# Design review: a minibinder against a DUF1636 domain-containing protein

The target is a DUF1636 domain-containing protein from Hyphomicrobiales.

Target sequence: MMPDAPTPYVLQVCRGCQLPAHEGTDRSPTDGERVIALCRRLLDENEFGVAFVIREYPCLGGCNRRCRLSFGGPGMWSWLIGDIDPEKDGPFIVETLRAWLAAENGLIPKPERSKRLVAKALGRVPPL

Starting binder sequence: MTEIQEVFIFMFSLYFSGIKVKDIVPILMKEFGISKKQMNEYLKIIKKNFEFDNEEFEKMLKN

The predicted pose of the binder on its target:
Amino acid sequence: MMPDAPTPYVLQVCRGCQLPAHEGTDRSPTDGERVIALCRRLLDENEFGVAFVIREYPCLGGCNRRCRLSFGGPGMWSWLIGDIDPEKDGPFIVETLRAWLAAENGLIPKPERSKRLVAKALGRVPPL
Amino acid sequence: MTEIQEVFIFMFSLYFSGIKVKDIVPILMKEFGISKKQMNEYLKIIKKNFEFDNEEFEKMLKN
Repeated sequence: MMPDAPTPYVLQVCRGCQLPAHEGTDRSPTDGERVIALCRRLLDENEFGVAFVIREYPCLGGCNRRCRLSFGGPGMWSWLIGDIDPEKDGPFIVETLRAWLAAENGLIPKPERSKRLVAKALGRVPPL
Repeated sequence: MTEIQEVFIFMFSLYFSGIKVKDIVPILMKEFGISKKQMNEYLKIIKKNFEFDNEEFEKMLKN
């Protein structure tokens, strides 16, 4: 048992996700796979001061508000974000992760939430 | 991210996918390999510590 292993900073992405225009999209890579690749590039190109692990989850169901991204860390509120577009939302992801890390326990204060974050956020979970 | 946080993120994601609340608990138990007793303990923890301004999540927990 390794109950004392440190809780990692994590980005979670559904690998099988396709945007609503899926019918015309090349099946490989999926839009979820493209979000994963985006996240890897963003972590390589930006300094966040912490080490993130990317976790790929199987499809979370036939979901609206695709693609989805969640993130969490030790002592942090965890967030679930939807409507992620792998071609458009790189700057939004960077901006949001920085605001999240700058908040005391990952609860970005309401006045500091960008309009995109307010629109895309699906929910959040307290540090437990 | 702790296990309880992962469970609730997955629960919330299933809820937004249109899955009925009564069906979500069995799915979570199977996916995470947790008992109904453990799942009920997780639900109590979230309800006791719930201070979100997220009314939809609160409604889900009450069903």

Every structure here, and every gain, loss or neutral effect, is a computational estimate rather than a measurement.

## Mutant 1

Phenylalanine 12 to valine with serine 17 to lysine, placed in the starting binder, is predicted to be unfavorable to binding. Both positions lie in helix 1. Neither sequence has a reliable placement on the target, so contacts cannot explain the difference. The start remains the working design.

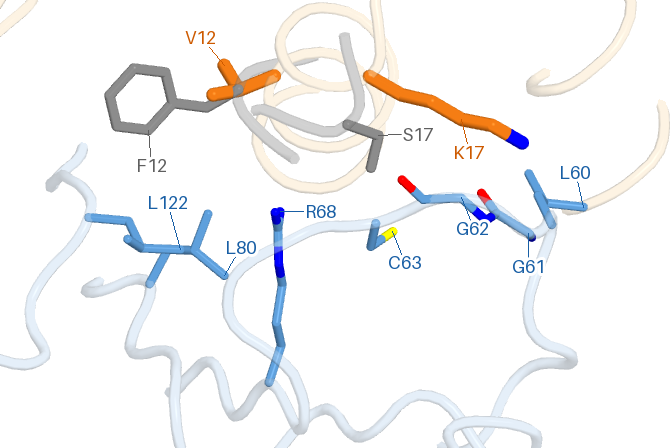
Phenylalanine 12 to valine and serine 17 to lysine, with old side chains gray, new ones orange, and target residues including Arg68, Leu80 and Leu122 blue. Each close-up shows one of several predicted models, with close polar atoms joined by dashes; a bond that most other predictions lack is treated as absent in the text.

## Mutant 2

The computed effect of serine 13 to leucine with leucine 14 to methionine is reduced target engagement. Helix 1 loses a small hydroxyl side chain and gains hydrophobic bulk, but its docking stays too uncertain to suggest a cause. Neither mutation is kept.

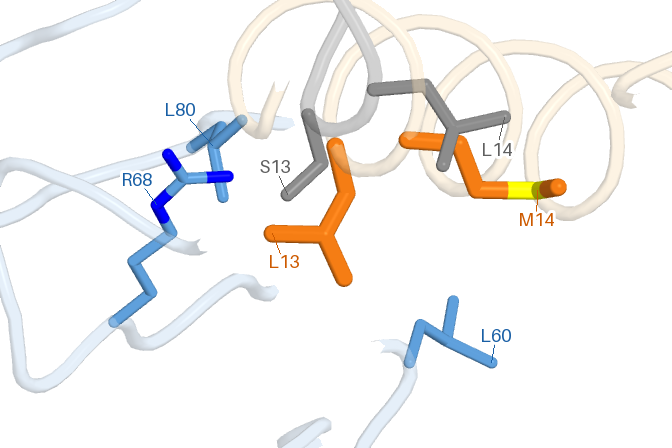
Serine 13 to leucine and leucine 14 to methionine, with target Leu60, Arg68 and Leu80.

## Mutant 3

With phenylalanine 16 to tryptophan and serine 17 to aspartate, predicted recognition of the target improves over the working design. Helix 1 now has a credible placement. Binder Trp16 rests against target Leu122 and hydrogen-bonds to its backbone, while its own backbone bonds to target Asn64. Binder Asp17 lies against target Gly61 and Gly62 and forms a salt bridge with Arg68.

The indole offers a hydrogen-bond donor that phenylalanine lacks, and the carboxylate complements arginine, so either could contribute. Both mutations enter the working design.

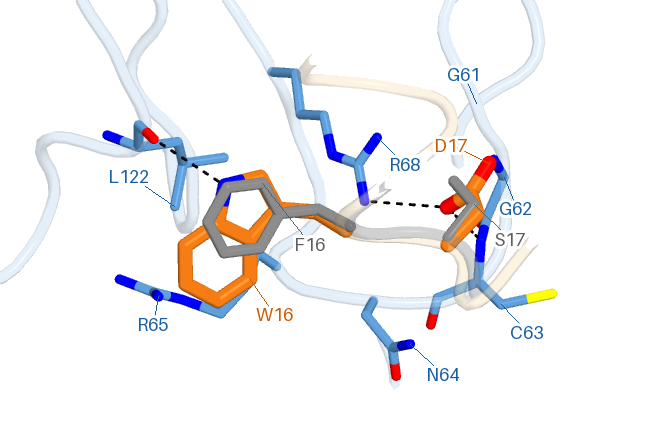
Phenylalanine 16 to tryptophan and serine 17 to aspartate, with target Gly61, Asn64, Arg68 and Leu122.

## Mutant 4

Glutamate 6 to lysine with tryptophan 16 to methionine appears, as modelled, unfavorable to binding. The mutant has no dependable pose. Binder Glu6 in helix 1 pairs with target Arg55, which lysine may repel, and methionine lacks the ring that meets target Leu122. The two effects cannot be separated, and both mutations are dropped.

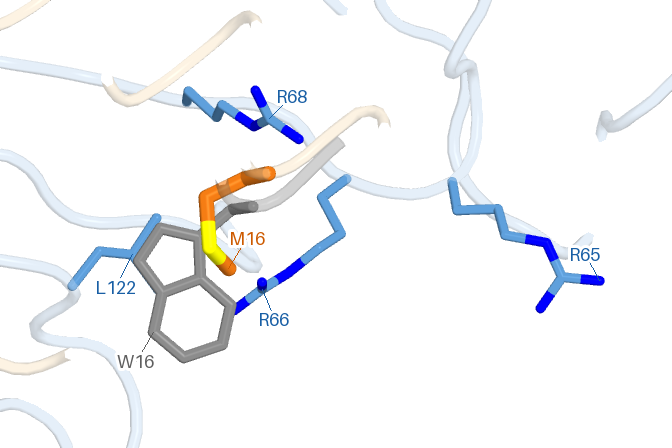
Tryptophan 16 to methionine, with target Arg65, Arg68 and Leu122.

## Mutant 5

The predicted effect of glutamate 6 to tyrosine with aspartate 17 to asparagine is a large reduction in target engagement. The binder gives up the acids that pair with target Arg55 and Arg68, and its placement becomes uncertain. Losing both charges may be too costly, though the bulk of tyrosine could also matter. The working design stands.

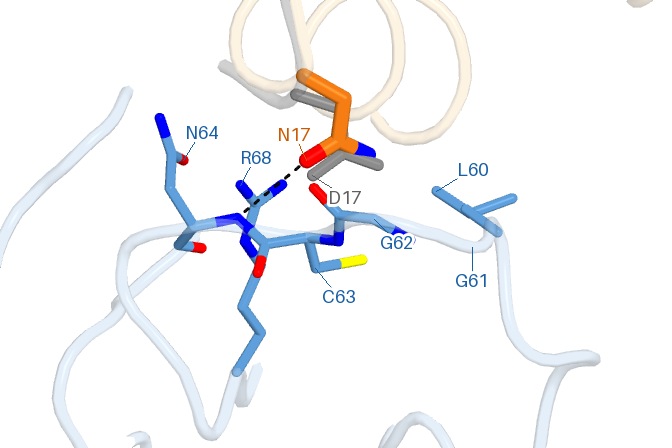
Aspartate 17 to asparagine, with target Gly61, Gly62 and Arg68.

## Mutant 6

With aspartate 17 to asparagine and phenylalanine 50 to leucine, computed recognition is about equal to that of the working design. Binder Asn17 trades the salt bridge for hydrogen bonds to target Arg68 and the Gly61 backbone, and touches Gly62 and Cys63. In a binder loop, Leu50 loses the contacts that Phe50 makes with target Trp77, Arg124 and Pro126.

A neutral group shaped like aspartate thus seems tolerable at position 17, which directs suspicion in mutant 5 toward Tyr6 or the combination. Neither mutation is adopted.

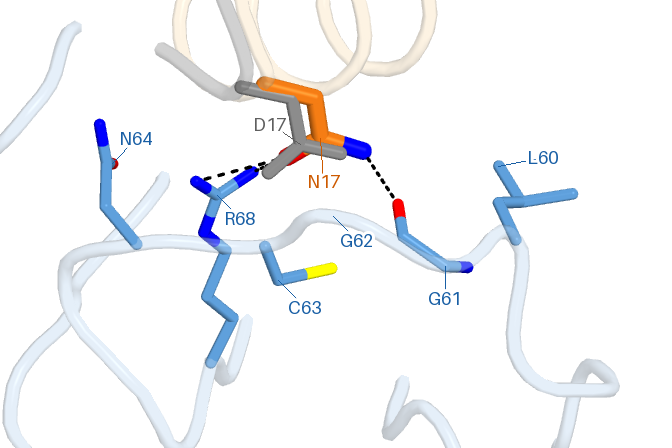
Aspartate 17 to asparagine, with target Gly61, Gly62, Cys63 and Arg68.

## Mutant 7

Phenylalanine 12 to leucine with tryptophan 16 to alanine seems inconsequential for predicted binding. Binder Phe12 lies on target Gly123 and Val125, whereas Leu12 only grazes Leu80 and Val125. Binder Ala16 loses target Leu122 but retains the backbone hydrogen bond to Asn64, which needs no particular side chain. The indole therefore looks dispensable, at least alongside Leu12. The working design is unchanged.

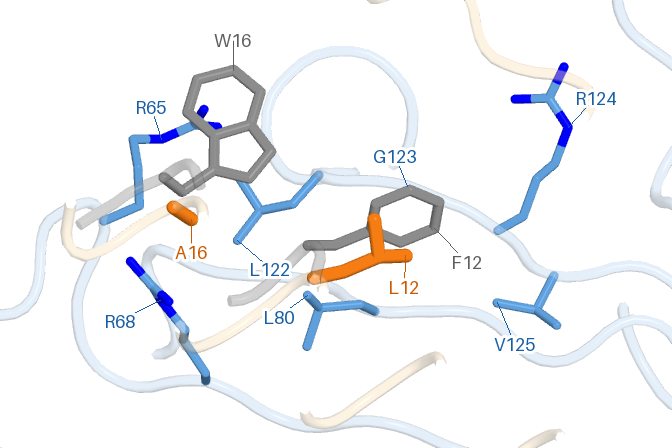
Phenylalanine 12 to leucine and tryptophan 16 to alanine, with target Leu80, Leu122 and Val125.

## Mutant 8

The modelled effect of glutamate 6 to lysine with phenylalanine 8 to aspartate is sharply reduced engagement. No reliable complex emerges. Besides reversing the charge facing target Arg55, the pair puts a carboxylate where binder Phe8, in helix 1, covers target Val125. Burying a charge against valine is probably costly. Both mutations are discarded.

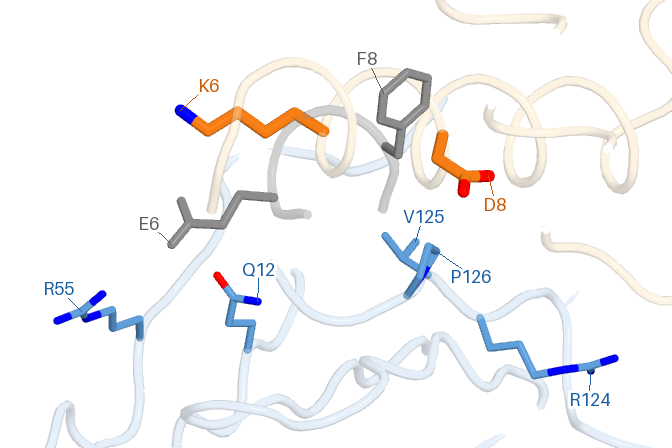
Glutamate 6 to lysine and phenylalanine 8 to aspartate, with target Arg55 and Val125.

## Mutant 9

Glutamine 5 to methionine with phenylalanine 12 to tryptophan is expected to be unfavorable to binding. Binder Gln5, in helix 1, hydrogen-bonds to target Ser78 and the backbones of Met76 and Pro126. Methionine cannot reproduce that network, and tryptophan may crowd target Gly123 and Val125. The mutant's pose is too uncertain to check either idea, and it is set aside.

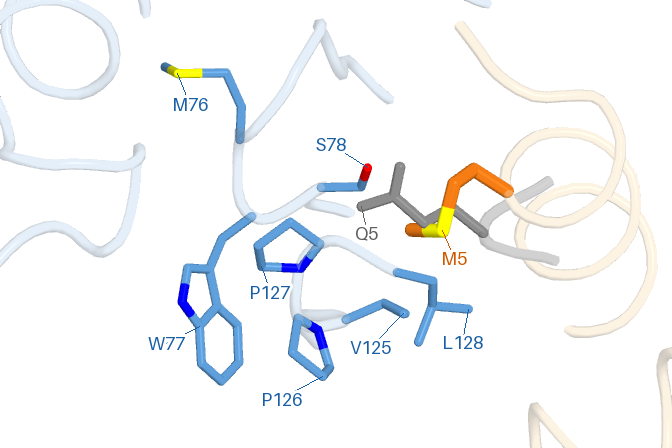
Glutamine 5 to methionine, with target Met76, Ser78 and Pro126.

## Mutant 10

With asparagine 49 to histidine and phenylalanine 50 to alanine, predicted recognition is better than in the working design. In binder helix 3, Asn49 touches target Leu128, and the larger His49 reaches Pro126 as well. Binder Ala50 has no lasting contact in place of the Phe50 packing on target Trp77, Arg124 and Pro126.

The histidine ring may take over some of that packing, but the contacts do not fully explain a net gain. Both mutations are carried forward.

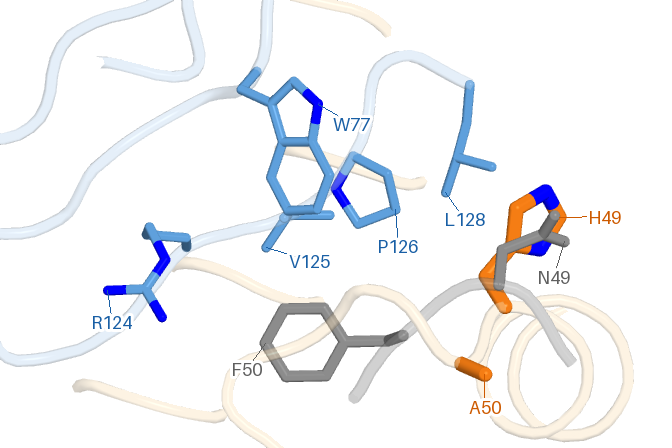
Asparagine 49 to histidine and phenylalanine 50 to alanine, with target Trp77, Pro126 and Leu128.

## Mutant 11

The computed effect of phenylalanine 10 to isoleucine with aspartate 17 to phenylalanine is a steep fall in engagement. The binder no longer docks convincingly. A phenyl ring at position 17 offers target Arg68 neither a salt bridge nor a hydrogen bond. Earlier in helix 1, isoleucine may cover target Pro58 and Leu60 less well than Phe10 does. Neither mutation is retained.

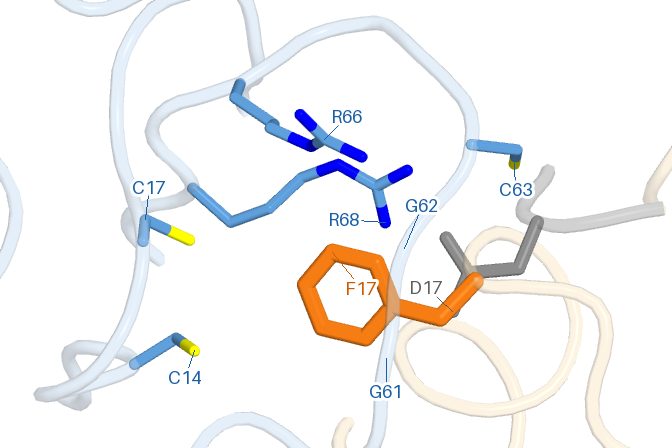
Aspartate 17 to phenylalanine, with target Gly61, Gly62 and Arg68.

## Mutant 12

With phenylalanine 8 to histidine and phenylalanine 12 to tyrosine, modelled recognition is poorer than in the working design. Both new rings still meet target Val125, and Tyr12 still meets Gly123, while binder Ile9 moves from target Ser78 to Ser70. These similar contacts explain little, although more polar rings may suit this nonpolar patch less well. Both mutations are dropped.

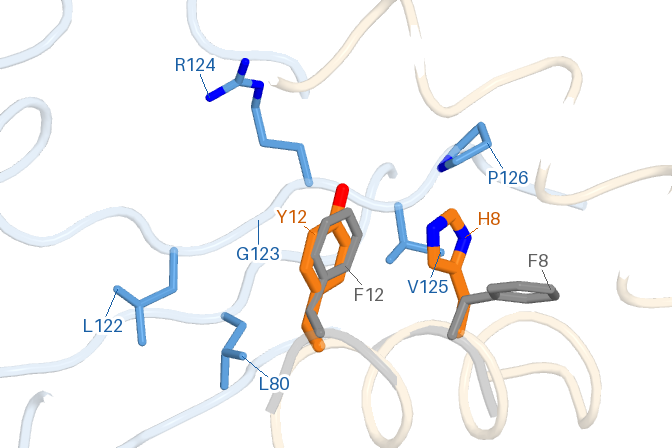
Phenylalanine 8 to histidine and phenylalanine 12 to tyrosine, with target Gly123 and Val125.

## Mutant 13

Threonine 2 to leucine with aspartate 53 to tryptophan is predicted to be strongly unfavorable to binding. Both sit in binder loops, Thr2 against target Leu128 and Asp53 in a salt bridge with target Arg124. Replacing that acid with a bulky neutral ring is a plausible cause, but the mutant cannot be placed reliably and Leu2 may contribute. The working design stays.

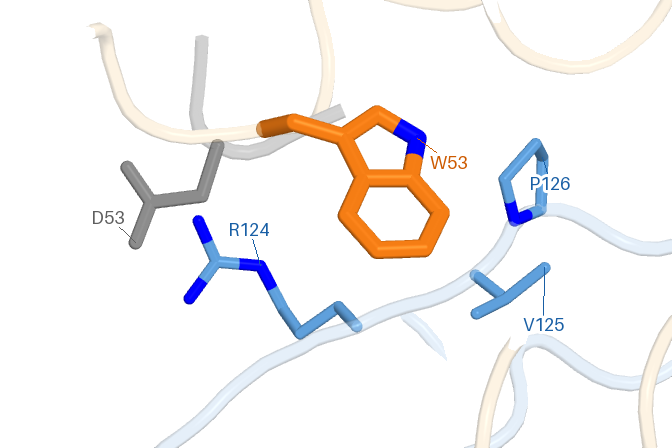
Aspartate 53 to tryptophan, with the mutant laid onto the earlier design's pose beside target Arg124, Val125 and Pro126.

## Mutant 14

The expected effect of methionine 1 to glutamate with aspartate 17 to glutamate is much weaker engagement. The docking becomes uncertain. At the binder's N terminus, Met1 packs against target Phe71 and Ser78, where a charge may be unwelcome. Binder Glu17 keeps the charge that complements target Arg68, but its extra length could spoil the geometry. Neither mutation is kept.

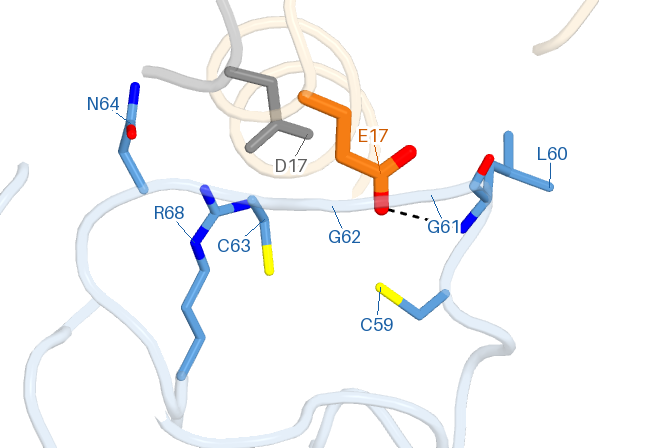
Aspartate 17 to glutamate, with target Gly61, Gly62 and Arg68.

## Mutant 15

With glutamine 5 to phenylalanine and glutamate 6 to glutamine, predicted recognition falls below that of the working design. Binder Phe5 touches target Val10 and Ser78 but loses glutamine's hydrogen bonds. Binder Gln6 bonds to target Gln12 in place of the Arg55 salt bridge. The pose shifts, and binder Met1 and Thr2 leave target Ser78 and Leu128, respectively. New packing along helix 1 apparently fails to compensate, and the mutant is set aside.

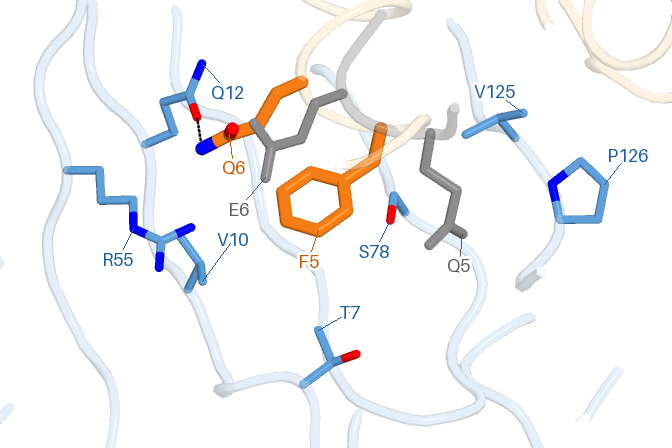
Glutamine 5 to phenylalanine and glutamate 6 to glutamine, with target Val10, Gln12, Arg55 and Ser78.

## Mutant 16

Isoleucine 4 to methionine with phenylalanine 12 to valine appears, as computed, strongly favorable to binding. In helix 1, Met4 keeps the contact of Ile4 with target Leu128 and extends to Val125. Binder Val12 sits against target Leu80 and Leu122 instead of Gly123 and Val125. Binder Gln5 also gains packing on target Ser78, Pro126 and Pro127, while binder Ile9 loses Ser78 and Val125.

Flexible methionine and compact valine may let the helix settle more snugly. Val12 also appears in the unfavorable mutant 1, in a different background, so the credit belongs to this pair. Both mutations join the working design.

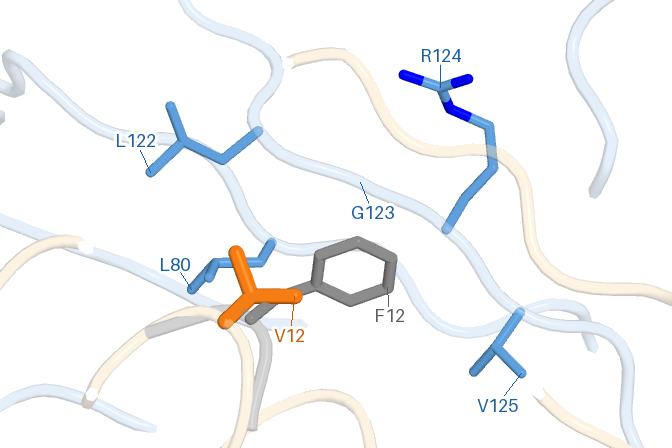
Phenylalanine 12 to valine, with target Leu80, Leu122, Gly123 and Val125.

## Mutant 17

The predicted effect of phenylalanine 8 to tyrosine with isoleucine 9 to alanine is reduced engagement. Binder Tyr8 preserves the packing along target Gly123, Arg124 and Val125 and adds a hydrogen bond to the Arg124 backbone. Its helix neighbor Ala9 scarcely reaches target Ser70 and Leu80, which Ile9 covers. That lost packing, or the cost of burying a hydroxyl, may outweigh the new bond. Neither mutation is adopted.

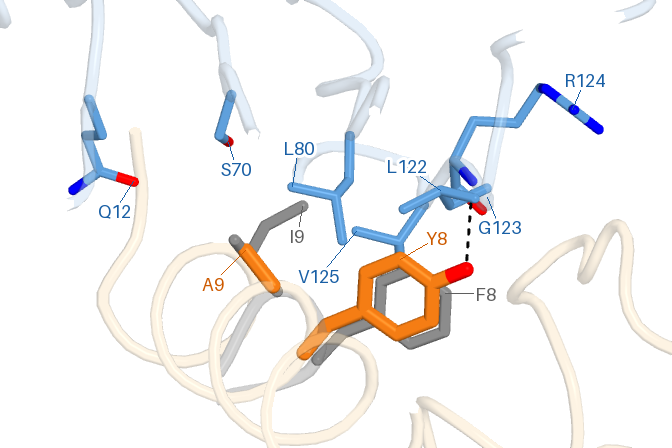
Phenylalanine 8 to tyrosine and isoleucine 9 to alanine, with target Ser70, Leu80 and Arg124.

## Mutant 18

With phenylalanine 8 to leucine and aspartate 53 to glutamate, modelled recognition is far poorer than in the working design. Binder Leu8 touches target Val125 but misses Gly123 and Arg124. Binder Glu53 keeps the salt bridge to target Arg124, yet the aspartate's hydrogen bonds to the Leu122 and Gly123 backbones give way to a main-chain bond with Leu122. Both mutations seem to loosen the fit along the same target strand, and both are discarded.

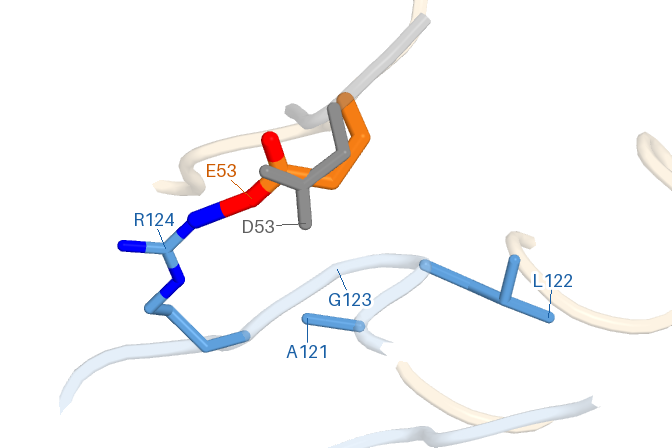
Aspartate 53 to glutamate, with target Ala121, Leu122, Gly123 and Arg124.

## Mutant 19

Phenylalanine 8 to valine with serine 13 to leucine is predicted to be highly unfavorable to binding. No trustworthy pose remains. Valine is probably too short to span target Gly123 to Val125, and leucine may crowd the spot where binder Ser13 makes a backbone hydrogen bond to target Arg68. The working design is unchanged.

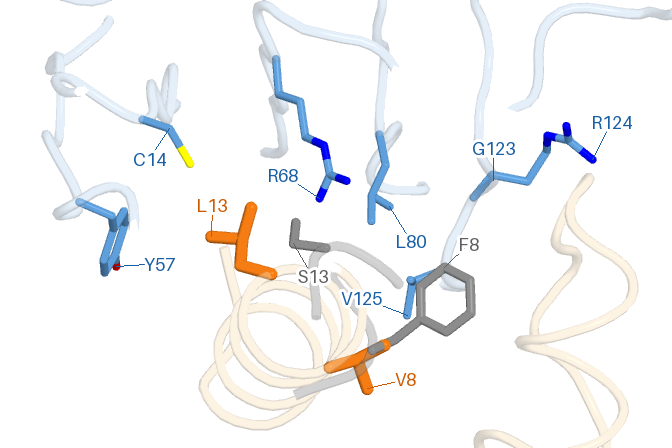
Phenylalanine 8 to valine and serine 13 to leucine, with target Arg68, Gly123 and Val125.

## The final design

Mutant 16 is the best design overall, with a confidently modelled interface and far better predicted binding than the start. Its accumulated mutations give Met4, Val12, Trp16, Asp17, His49 and Ala50.

Final binder sequence: MTEMQEVFIFMVSLYWDGIKVKDIVPILMKEFGISKKQMNEYLKIIKKHAEFDNEEFEKMLKN

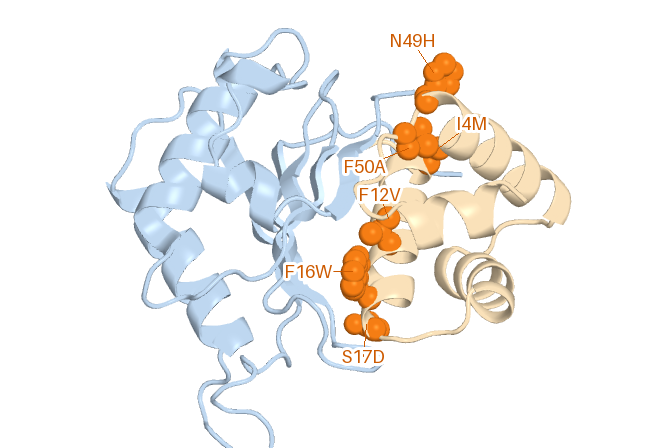
The whole final complex, with the target pale blue, the binder pale orange and side chains that differ from the start as orange spheres.

## What this target wants from a binder

The predictions favor a hydrophobic face on helix 1 against the target's strands. Binder Phe8 spans target Gly123 to Val125, Ile9 and Val12 cover target Leu80, and Met4 reaches target Val125 and Leu128. Every mutant replacing Phe8 fares worse, although mutations always come in pairs, so single-position preferences remain inferences.

Around that face, the predictions favor closely fitted polar groups: binder Gln5 bonding to target Ser78 and nearby backbone, and binder Glu6, Asp17 and Asp53 facing target Arg55, Arg68 and Arg124, respectively. Binder Glu51 pairs with target Arg113 and Arg124 but is untested. Binder His49 with a small residue at 50 suits the target's C-terminal end. Alanine at binder position 16 and asparagine at 17 each appear tolerable in one pairing.

The predictions argue against a positive charge at binder position 6, a hydrophobic replacement for Gln5, smaller side chains at 8 or 9, and a bulky one at 17. Even lengthening Asp17 or Asp53 to glutamate accompanies a large predicted loss, so side-chain reach deserves as much care as charge.